# Reading an antibody interface on an LprI-family protein, swap by swap

## The starting design and how it sat

The target was a lysozyme inhibitor LprI family protein from Psychrosphaera, and the binder was an antibody Fv with a heavy chain (HC) and a light chain (LC). Residues were numbered straight along each chain. Every structure was modelled, and every effect reported here was read from how a structure prediction model scored the interface; nothing was measured.

Target: MLNKKFLLVYLLLFVSEGLLANKIDAEYVDRFGVPEVNVCKTKFDDKVNYSACLDTVHTSKVRELEIWQKNIVFKLQEVAEINGRRDAITLFKSTSKEFEQFKNKNCKWQYLSMLPDASIAANMSKECHIYMTIQRTNELKQLSQFEFF

Starting HC and LC: VH: DVQLQESGPSLVKPSQTLSLTCSVTGDSIKNNAWSWIRKFPGNRLEYMGYVFDDGLPYYNPSLKSRISITRDTSKNQYYLDLNSVTTEDTATYYCANRSGKYWGQGTLVTVSA VL: DIVLTQSPATLSVTPGNSVSLSCRASQSVYRSLHWYQQKSHESPRLLIKYASYSLSGIPSRFRGRGRGTRFRLSINSVETEDFGMYFCQQRQGLLSTFGGGTKLEIK

Predicted structure:
Amino acid sequence: MLNKKFLLVYLLLFVSEGLLANKIDAEYVDRFGVPEVNVCKTKFDDKVNYSACLDTVHTSKVRELEIWQKNIVFKLQEVAEINGRRDAITLFKSTSKEFEQFKNKNCKWQYLSMLPDASIAANMSKECHIYMTIQRTNELKQLSQFEFF
Amino acid sequence: DVQLQESGPSLVKPSQTLSLTCSVTGDSIKNNAWSWIRKFPGNRLEYMGYVFDDGLPYYNPSLKSRISITRDTSKNQYYLDLNSVTTEDTATYYCANRSGKYWGQGTLVTVSA
Amino acid sequence: DIVLTQSPATLSVTPGNSVSLSCRASQSVYRSLHWYQQKSHESPRLLIKYASYSLSGIPSRFRGRGRGTRFRLSINSVETEDFGMYFCQQRQGLLSTFGGGTKLEIK
Repeated sequence: MLNKKFLLVYLLLFVSEGLLANKIDAEYVDRFGVPEVNVCKTKFDDKVNYSACLDTVHTSKVRELEIWQKNIVFKLQEVAEINGRRDAITLFKSTSKEFEQFKNKNCKWQYLSMLPDASIAANMSKECHIYMTIQRTNELKQLSQFEFF
Repeated sequence: DVQLQESGPSLVKPSQTLSLTCSVTGDSIKNNAWSWIRKFPGNRLEYMGYVFDDGLPYYNPSLKSRISITRDTSKNQYYLDLNSVTTEDTATYYCANRSGKYWGQGTLVTVSA
Repeated sequence: DIVLTQSPATLSVTPGNSVSLSCRASQSVYRSLHWYQQKSHESPRLLIKYASYSLSGIPSRFRGRGRGTRFRLSINSVETEDFGMYFCQQRQGLLSTFGGGTKLEIK
């Protein structure tokens, strides 16, 4: 028959080790130095809540990218009424699709390189998606500042 | 020939929601991006926001907490909802396509107690 | 926000004379500067897009020019139908903004 004191100490140790296993290493840093990702790291010290925070950041950045992609299409449509170059619209839309394909593969090989540590690999993949989405958005912002004809 | 027509109340009380409809005829609203623009007393124009040709909205950051722009493709209409209005929201409200080629006639909305 | 400053606020002209309206942007809008006319009790009418490109049906006496931060709308030989408000608009950013307008009135 187990001693109640022994069982209580065992349960407390078991719970304590489970909580530490869910903690993010205090020295862990986002490889890309993204400010919004750093906010997630300062708000949450557990892997589950950090990962959920990254999902929120990624969703926000994807929405931002979508707005800028559609804005470029709008500008190209207006310019096409002047120069007749509707092929520029088709090609730009193709680059948006190809960017998503490239982002998926580029973040996937990074995920695979971190296995078997699946929790680190998943977070690093999410950080990759966030970074690439931000970089593409910044590129589109920059391009939208130039004259299109 | 594309035509736009604003409709809705001309008088709204403070703290209420201002709701306007733009009815579009002559083309499908799926073929354009559509805007709401308002003109204050004193001739100042403010771009409130728009929806892209698939309904994704973009809002003026100064209005972001209060504004909603939506559409109903089956009715060929798009809508403005502006929450928590004050007397400072008194203006003539226009619907227009984003390129500015097509405009409604405008509707004066007064916000007063 | 990109601020557009129009001058003069009011421009009085005798029909037949030529005028020039100014629009200045707080930062470069490249050529994404557009001109509207609004007559009394009418909605705005787009005259010029992308600084210098007239819409179909706009009289040739209306000419736009400029790039970057400084833009002008010229009206050669003003006609009585031309009196009203004129607005510039930028569409360089996600949020479009308008100038304060120039009232063109009979002298």

The modelled antibody lay mostly across target helices. F52, D54, L56 and Y58 in HC CDR2 gathered around I67 and K70, with D54 in a salt bridge to K70. R98 and S99 in HC CDR3 met F74. On the light chain, L94 sat against I67, W68 and N71, while the basic residues K49, R67 and R91 paired with the target acids E81, E147 and E78. Y30, Y50 and Y53 of LC reached toward the loop residues E147 and F149 and nearby helix positions. So the site offered greasy patches, one prominent lysine and a row of acids.

## Around F74 and K70

The first variant joined HC R98M to LC Y30G. R98 had hydrogen-bonded to N71 and rested on F74; Y30 had covered Q145, F146 and E147. The predicted effect was positive, and this variant became the current lead. M98 kept F74 but gave up N71, G30 hardly met E147, and LC Y50 lost its hydrogen bond to E78. A plausible reason is that an uncharged, greasy side chain suits F74 better than arginine, though the two swaps were not separated.

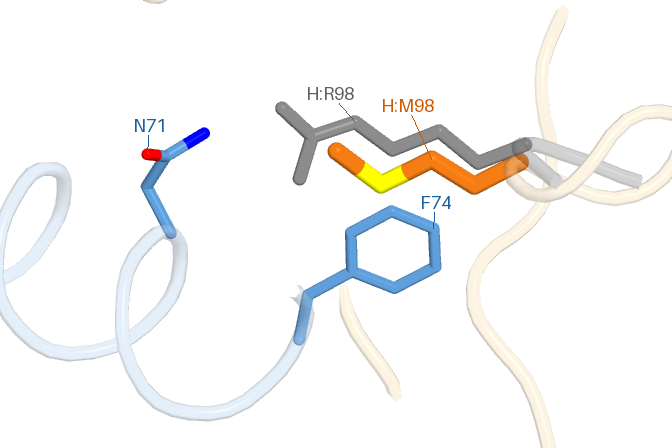
HC R98M near target residues N71 and F74, with the old side chain gray, the new one orange and the target's residues blue. Each close-up shows one of several predicted models, with close polar atoms joined by dashes; only those that persist from model to model count as bonds in the text.

The next variant carried HC D54N and HC S99G. D54 held K70 through packing and a salt bridge, and S99 sat against F74. Predicted binding was essentially unchanged, so the lead stayed. N54 still touched K70 and gained a hydrogen bond to E66, while G99 had only faint contact with F74 and E78. The new bond may have made up for the lost charge pairing.

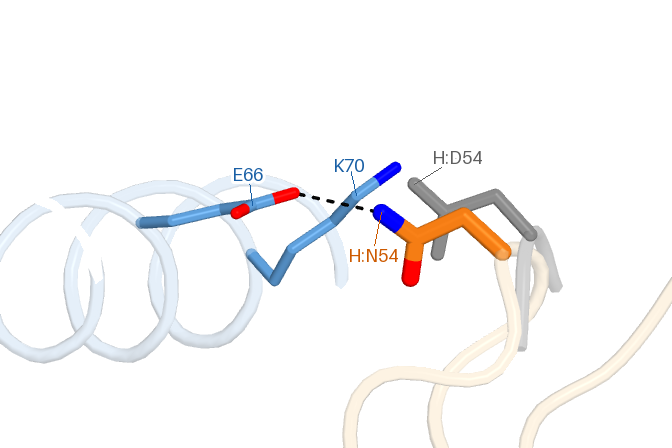
HC D54N near target residues E66 and K70.

Then came HC L56Y, on its own. L56 had nestled against E66, I67 and K70. The variant came out behind in the prediction, and L56 was kept. Y56 held on to I67 and K70 but not E66, and LC Q92 lost a hydrogen bond to the backbone of Q145. Tyrosine is bulkier and more polar than leucine, which may have fitted this spot less well.

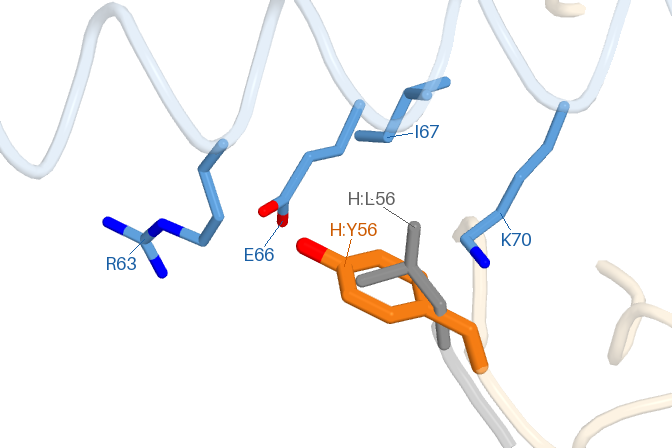
HC L56Y near target residues R63, E66, I67 and K70.

## K75, I67 and the LC CDR3 loop

HC M98L was tried with LC Q92N. M98 lay on F74; Q92 hydrogen-bonded through its backbone to K75 and through its side chain to the backbones of S144 and Q145, and also packed on Q145. The variant ranked level with the current lead, which stood. L98 stayed on F74, while N92 kept only the backbone bond to K75. Asparagine is shorter than glutamine, which probably explains the lost reach, yet the loss cost little in the prediction.

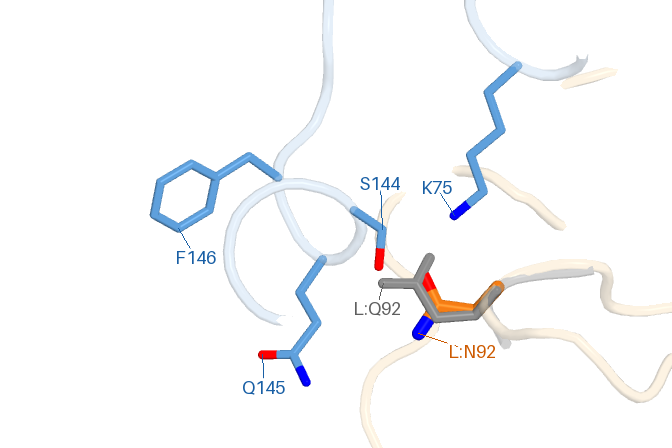
LC Q92N near target residues K75, S144, Q145 and F146.

HC Y58E and LC Y53D followed together. Y58 touched I67, and Y53 touched I82 and F149. Predicted affinity fell steeply, and the swaps were dropped. The model could not place this variant reliably, so there were no new contacts to interpret. Putting acids where tyrosines had met greasy residues is a likely cause, but the pair cannot be split.

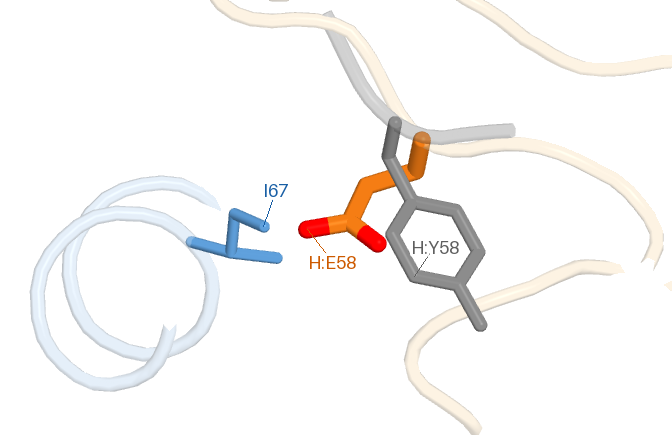
HC Y58E laid onto the earlier design's pose, near target residue I67.

LC S96F was a single swap in CDR3. S96 had made no steady contact with the target. The variant ranked higher and became the new lead. F96 now lay against F74, and LC R67 added packing on E147 elsewhere. One aromatic ring meeting another, where serine had offered almost nothing, is the natural inference.

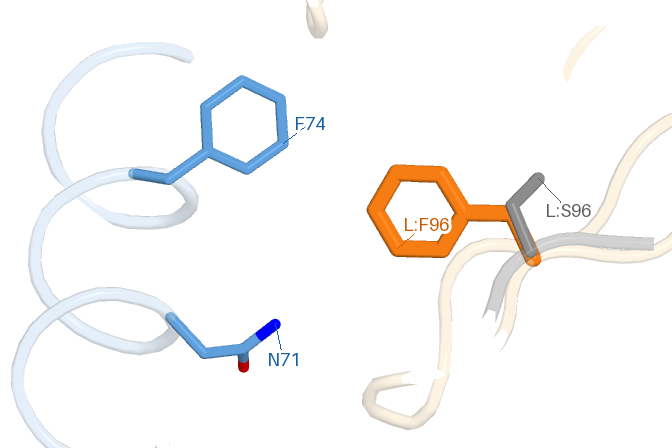
LC S96F near target residues N71 and F74.

## Along E78, E81 and I82

LC Y50I changed a CDR2 residue that had rested on E78, V79 and I82. The predicted effect was neutral, and the lead kept its tyrosine. I50 touched the same three residues, and LC K49 gained a hydrogen bond to the backbone of E78. Both side chains are large enough to cover this mixed patch, which may be why the exchange mattered so little.

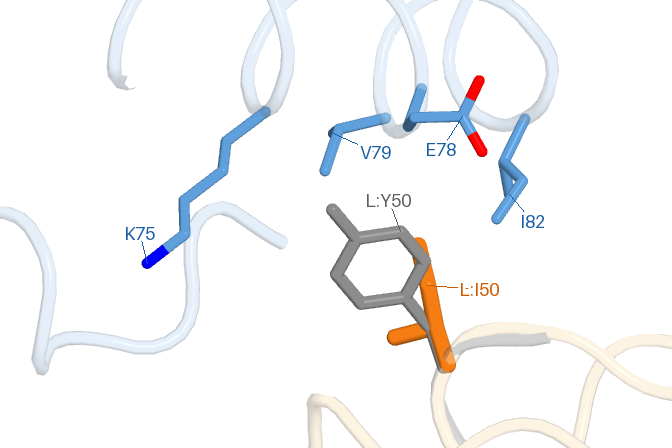
LC Y50I near target residues K75, E78, V79 and I82.

HC F52G was paired with LC F96R. F52 packed on K70, and F96 on F74. The variant drew level with the lead without displacing it. Both new residues made only weak contact, and HC D53 lost a salt bridge with K70, L56 its hold on I67 and S99 its hold on F74. In return, HC A33 reached F74, and HC Y50 reached both K70 and F74. These gains may have offset the losses, but the contacts do not settle it.

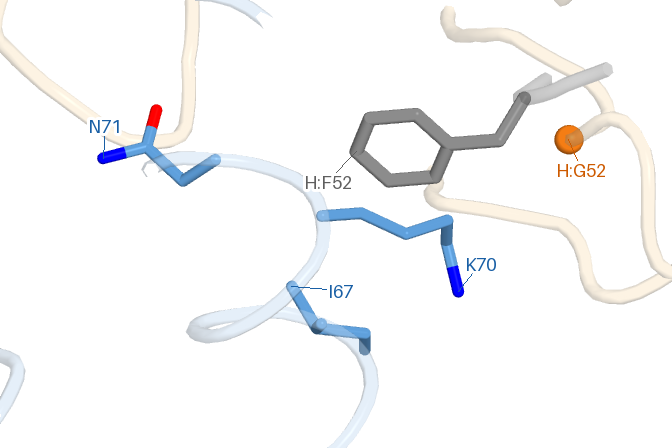
HC F52G near target residues I67, K70 and N71.

LC L94F altered the residue seated against I67, W68 and N71. The variant fell far behind in the prediction, so leucine remained. Yet F94 touched the same three residues, and LC R91 even gained packing on F74. The contact list does not explain the drop; the larger ring may simply have been too bulky here.

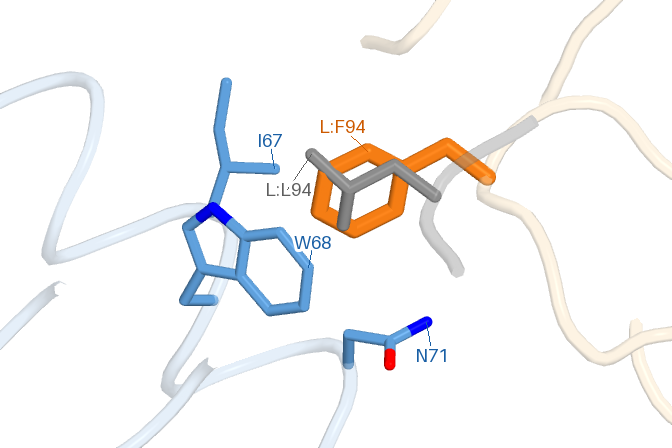
LC L94F near target residues I67, W68 and N71.

HC S99Y came with LC K49R. S99 met F74, and K49 formed salt bridges with E78 and E81. Predicted binding held steady, and the lead was unchanged. Y99 touched F74 and E78 and hydrogen-bonded to the backbone of K75, while R49 kept both salt bridges and added packing on the same acids. HC A33 and F52 also gained contacts, whereas LC Q92 lost its bond to the backbone of S144. Arginine preserves lysine's positive charge, which fits a tie.

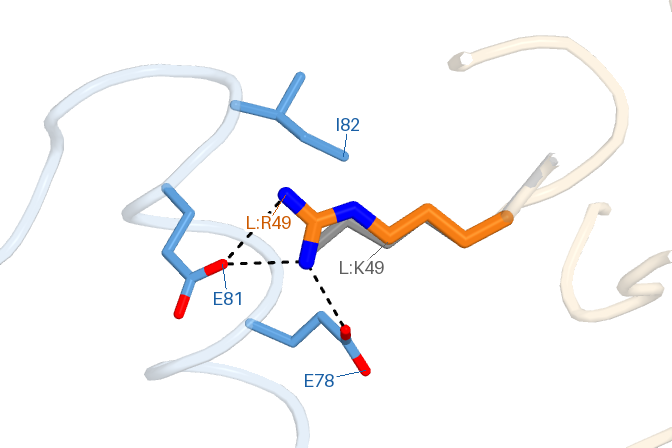
LC K49R near target residues E78, E81 and I82.

## Back to F74

HC M98L returned, this time with LC G93L. M98 packed on F74, and G93 made slight contact with W68 and N71. This variant ranked lower and was set aside. L98 still met F74, but L93 had no steady target contact. M98L had tied in other company, so suspicion leans toward the bulk added at G93, though G93L was never tested alone.

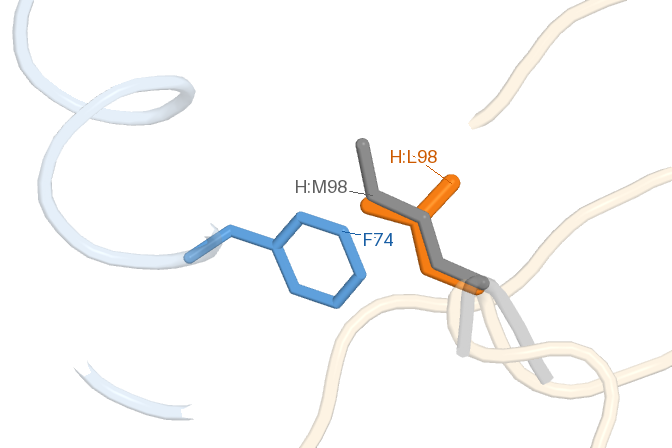
HC M98L near target residue F74.

HC M98F was combined with LC G30R. M98 again lay on F74, and G30 scarcely met E147. The prediction showed no real difference, and the lead stayed. F98 kept F74, while R30 packed on Q145 and formed a salt bridge with E147. HC Y50 gained a hydrogen bond to N71, but HC S99 let go of F74 and LC Y50 of E78. Opposite charges explain the new pairing at E147, though it brought no predicted gain overall.

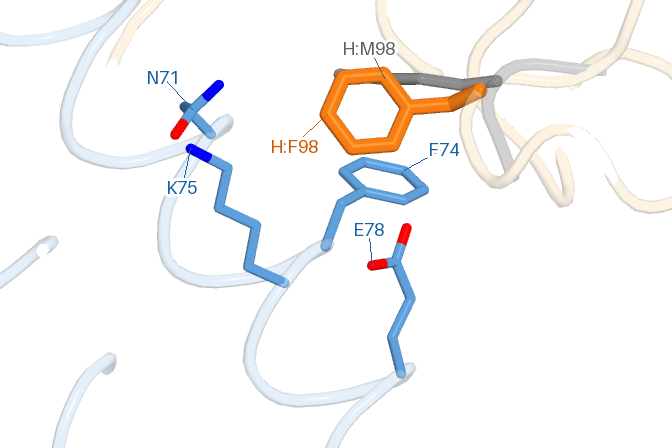
HC M98F near target residues N71, F74, K75 and E78.

HC M98V tested the position by itself, again starting from a methionine packed on F74. Predicted affinity fell, and methionine was retained. V98 still touched F74, and HC A33, Y50 and F52 all gained contact with it, while HC S99 lost F74 and LC Y53 lost F149. Valine is smaller than methionine and may have filled the space less well.

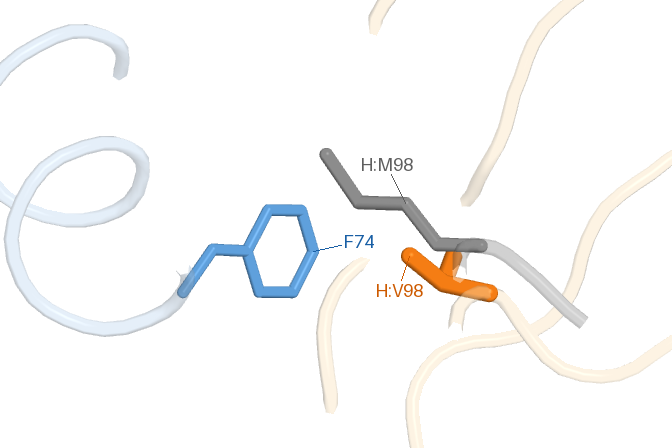
HC M98V near target residue F74.

## R63, I67 and K70

HC P57W and LC Q92L arrived together. P57 only brushed I67. Q92 had a backbone hydrogen bond to K75, a side-chain bond to the backbone of S144 and packing on Q145. The variant came out ahead and became the current lead. W57 packed on R63 and hydrogen-bonded to it through its backbone. L92 kept K75 and Q145 but gave up S144, LC R91 and G93 gained backbone bonds to K75, and LC R31 gained F149 while Y53 lost it. Tryptophan's larger surface plausibly helped at R63, but the credit is shared.

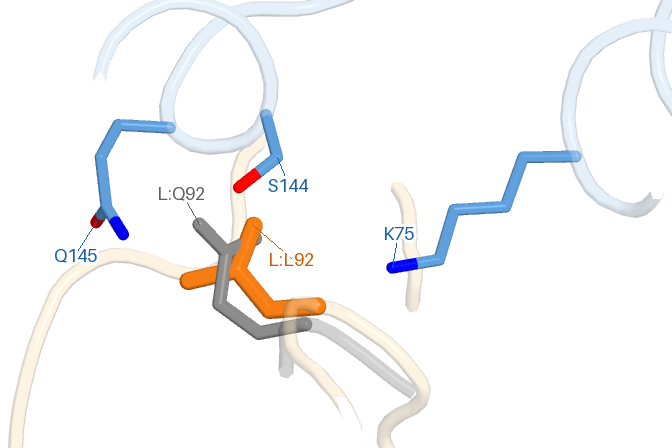
LC Q92L near target residues K75, S144 and Q145.

HC Y58R revisited the tyrosine on I67, alone this time. The predicted effect was negative, and Y58 stayed. R58 still packed on I67, so the contacts show no clear loss. Placing a charge beside a greasy isoleucine is the likeliest objection, in keeping with the earlier acid variant.

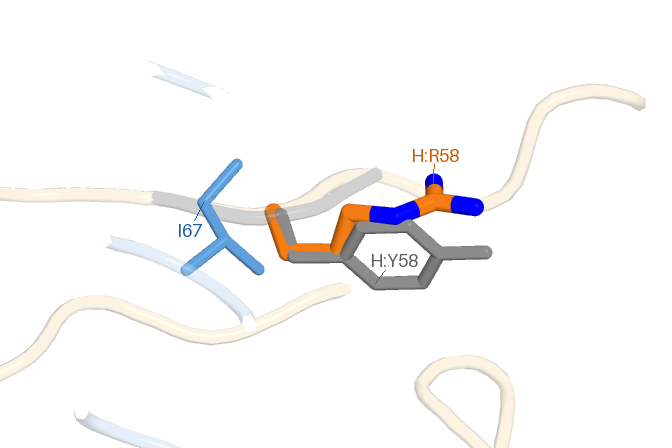
HC Y58R near target residue I67.

HC F52G and HC D54N were then joined. F52 packed on K70, and D54 formed a salt bridge with it. Predicted binding was sharply reduced, and both originals were kept. The model gave no dependable placement. Each swap had tied earlier with a different partner, so losing the ring and the acid together may have left K70 too poorly held.

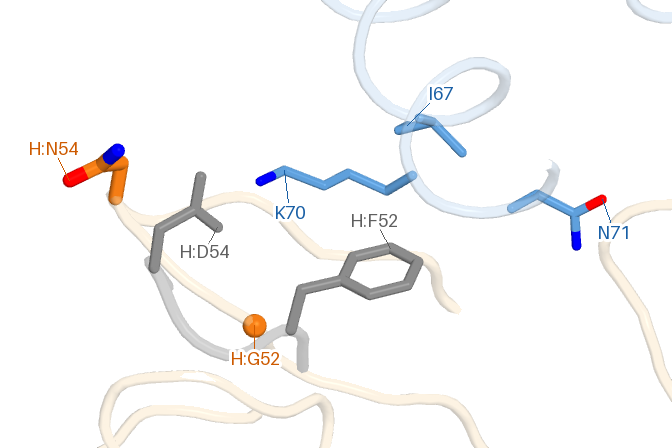
HC F52G and D54N near target residues I67, K70 and N71.

The lead at that point was the overall best, ranking far above the starting design in the prediction. It carried HC P57W/R98M and LC Y30G/Q92L/S96F.

Final HC and LC: VH: DVQLQESGPSLVKPSQTLSLTCSVTGDSIKNNAWSWIRKFPGNRLEYMGYVFDDGLWYYNPSLKSRISITRDTSKNQYYLDLNSVTTEDTATYYCANMSGKYWGQGTLVTVSA VL: DIVLTQSPATLSVTPGNSVSLSCRASQSVGRSLHWYQQKSHESPRLLIKYASYSLSGIPSRFRGRGRGTRFRLSINSVETEDFGMYFCQQRLGLLFTFGGGTKLEIK

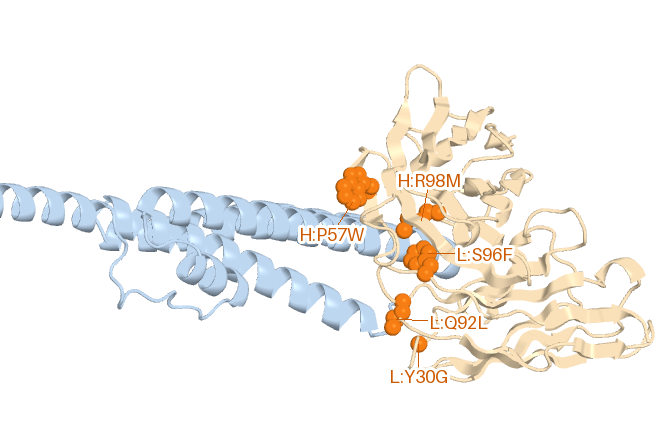
The whole final complex, target pale blue and binder pale orange, with side chains that differ from the start shown as orange spheres.

## What this target wants from a binder

The predictions favor a greasy cluster over F74. HC 98 suits methionine; leucine and phenylalanine could tie in company, while valine fell short. Phenylalanine at LC 96 helped on its own, though arginine there tied alongside F52G.

Around I67, they favor leucine at HC 56 and LC 94, and tyrosine at HC 58, where charge is best avoided. K70 calls for acids at HC 53 and 54 with F52 beside them, and stripping out F52 and D54 together looks risky. Tryptophan at HC 57 and leucine at LC 92 are a promising pair, not yet separated.

Across from E78, E81 and E147, basic residues at LC 49, 67 and 91 match the charge, and arginine served as well as lysine at 49. LC 50 tolerated either tyrosine or isoleucine. Glycine at LC 93 seems worth keeping, with some doubt, as does Y53, whose acid swap was tested only alongside Y58E.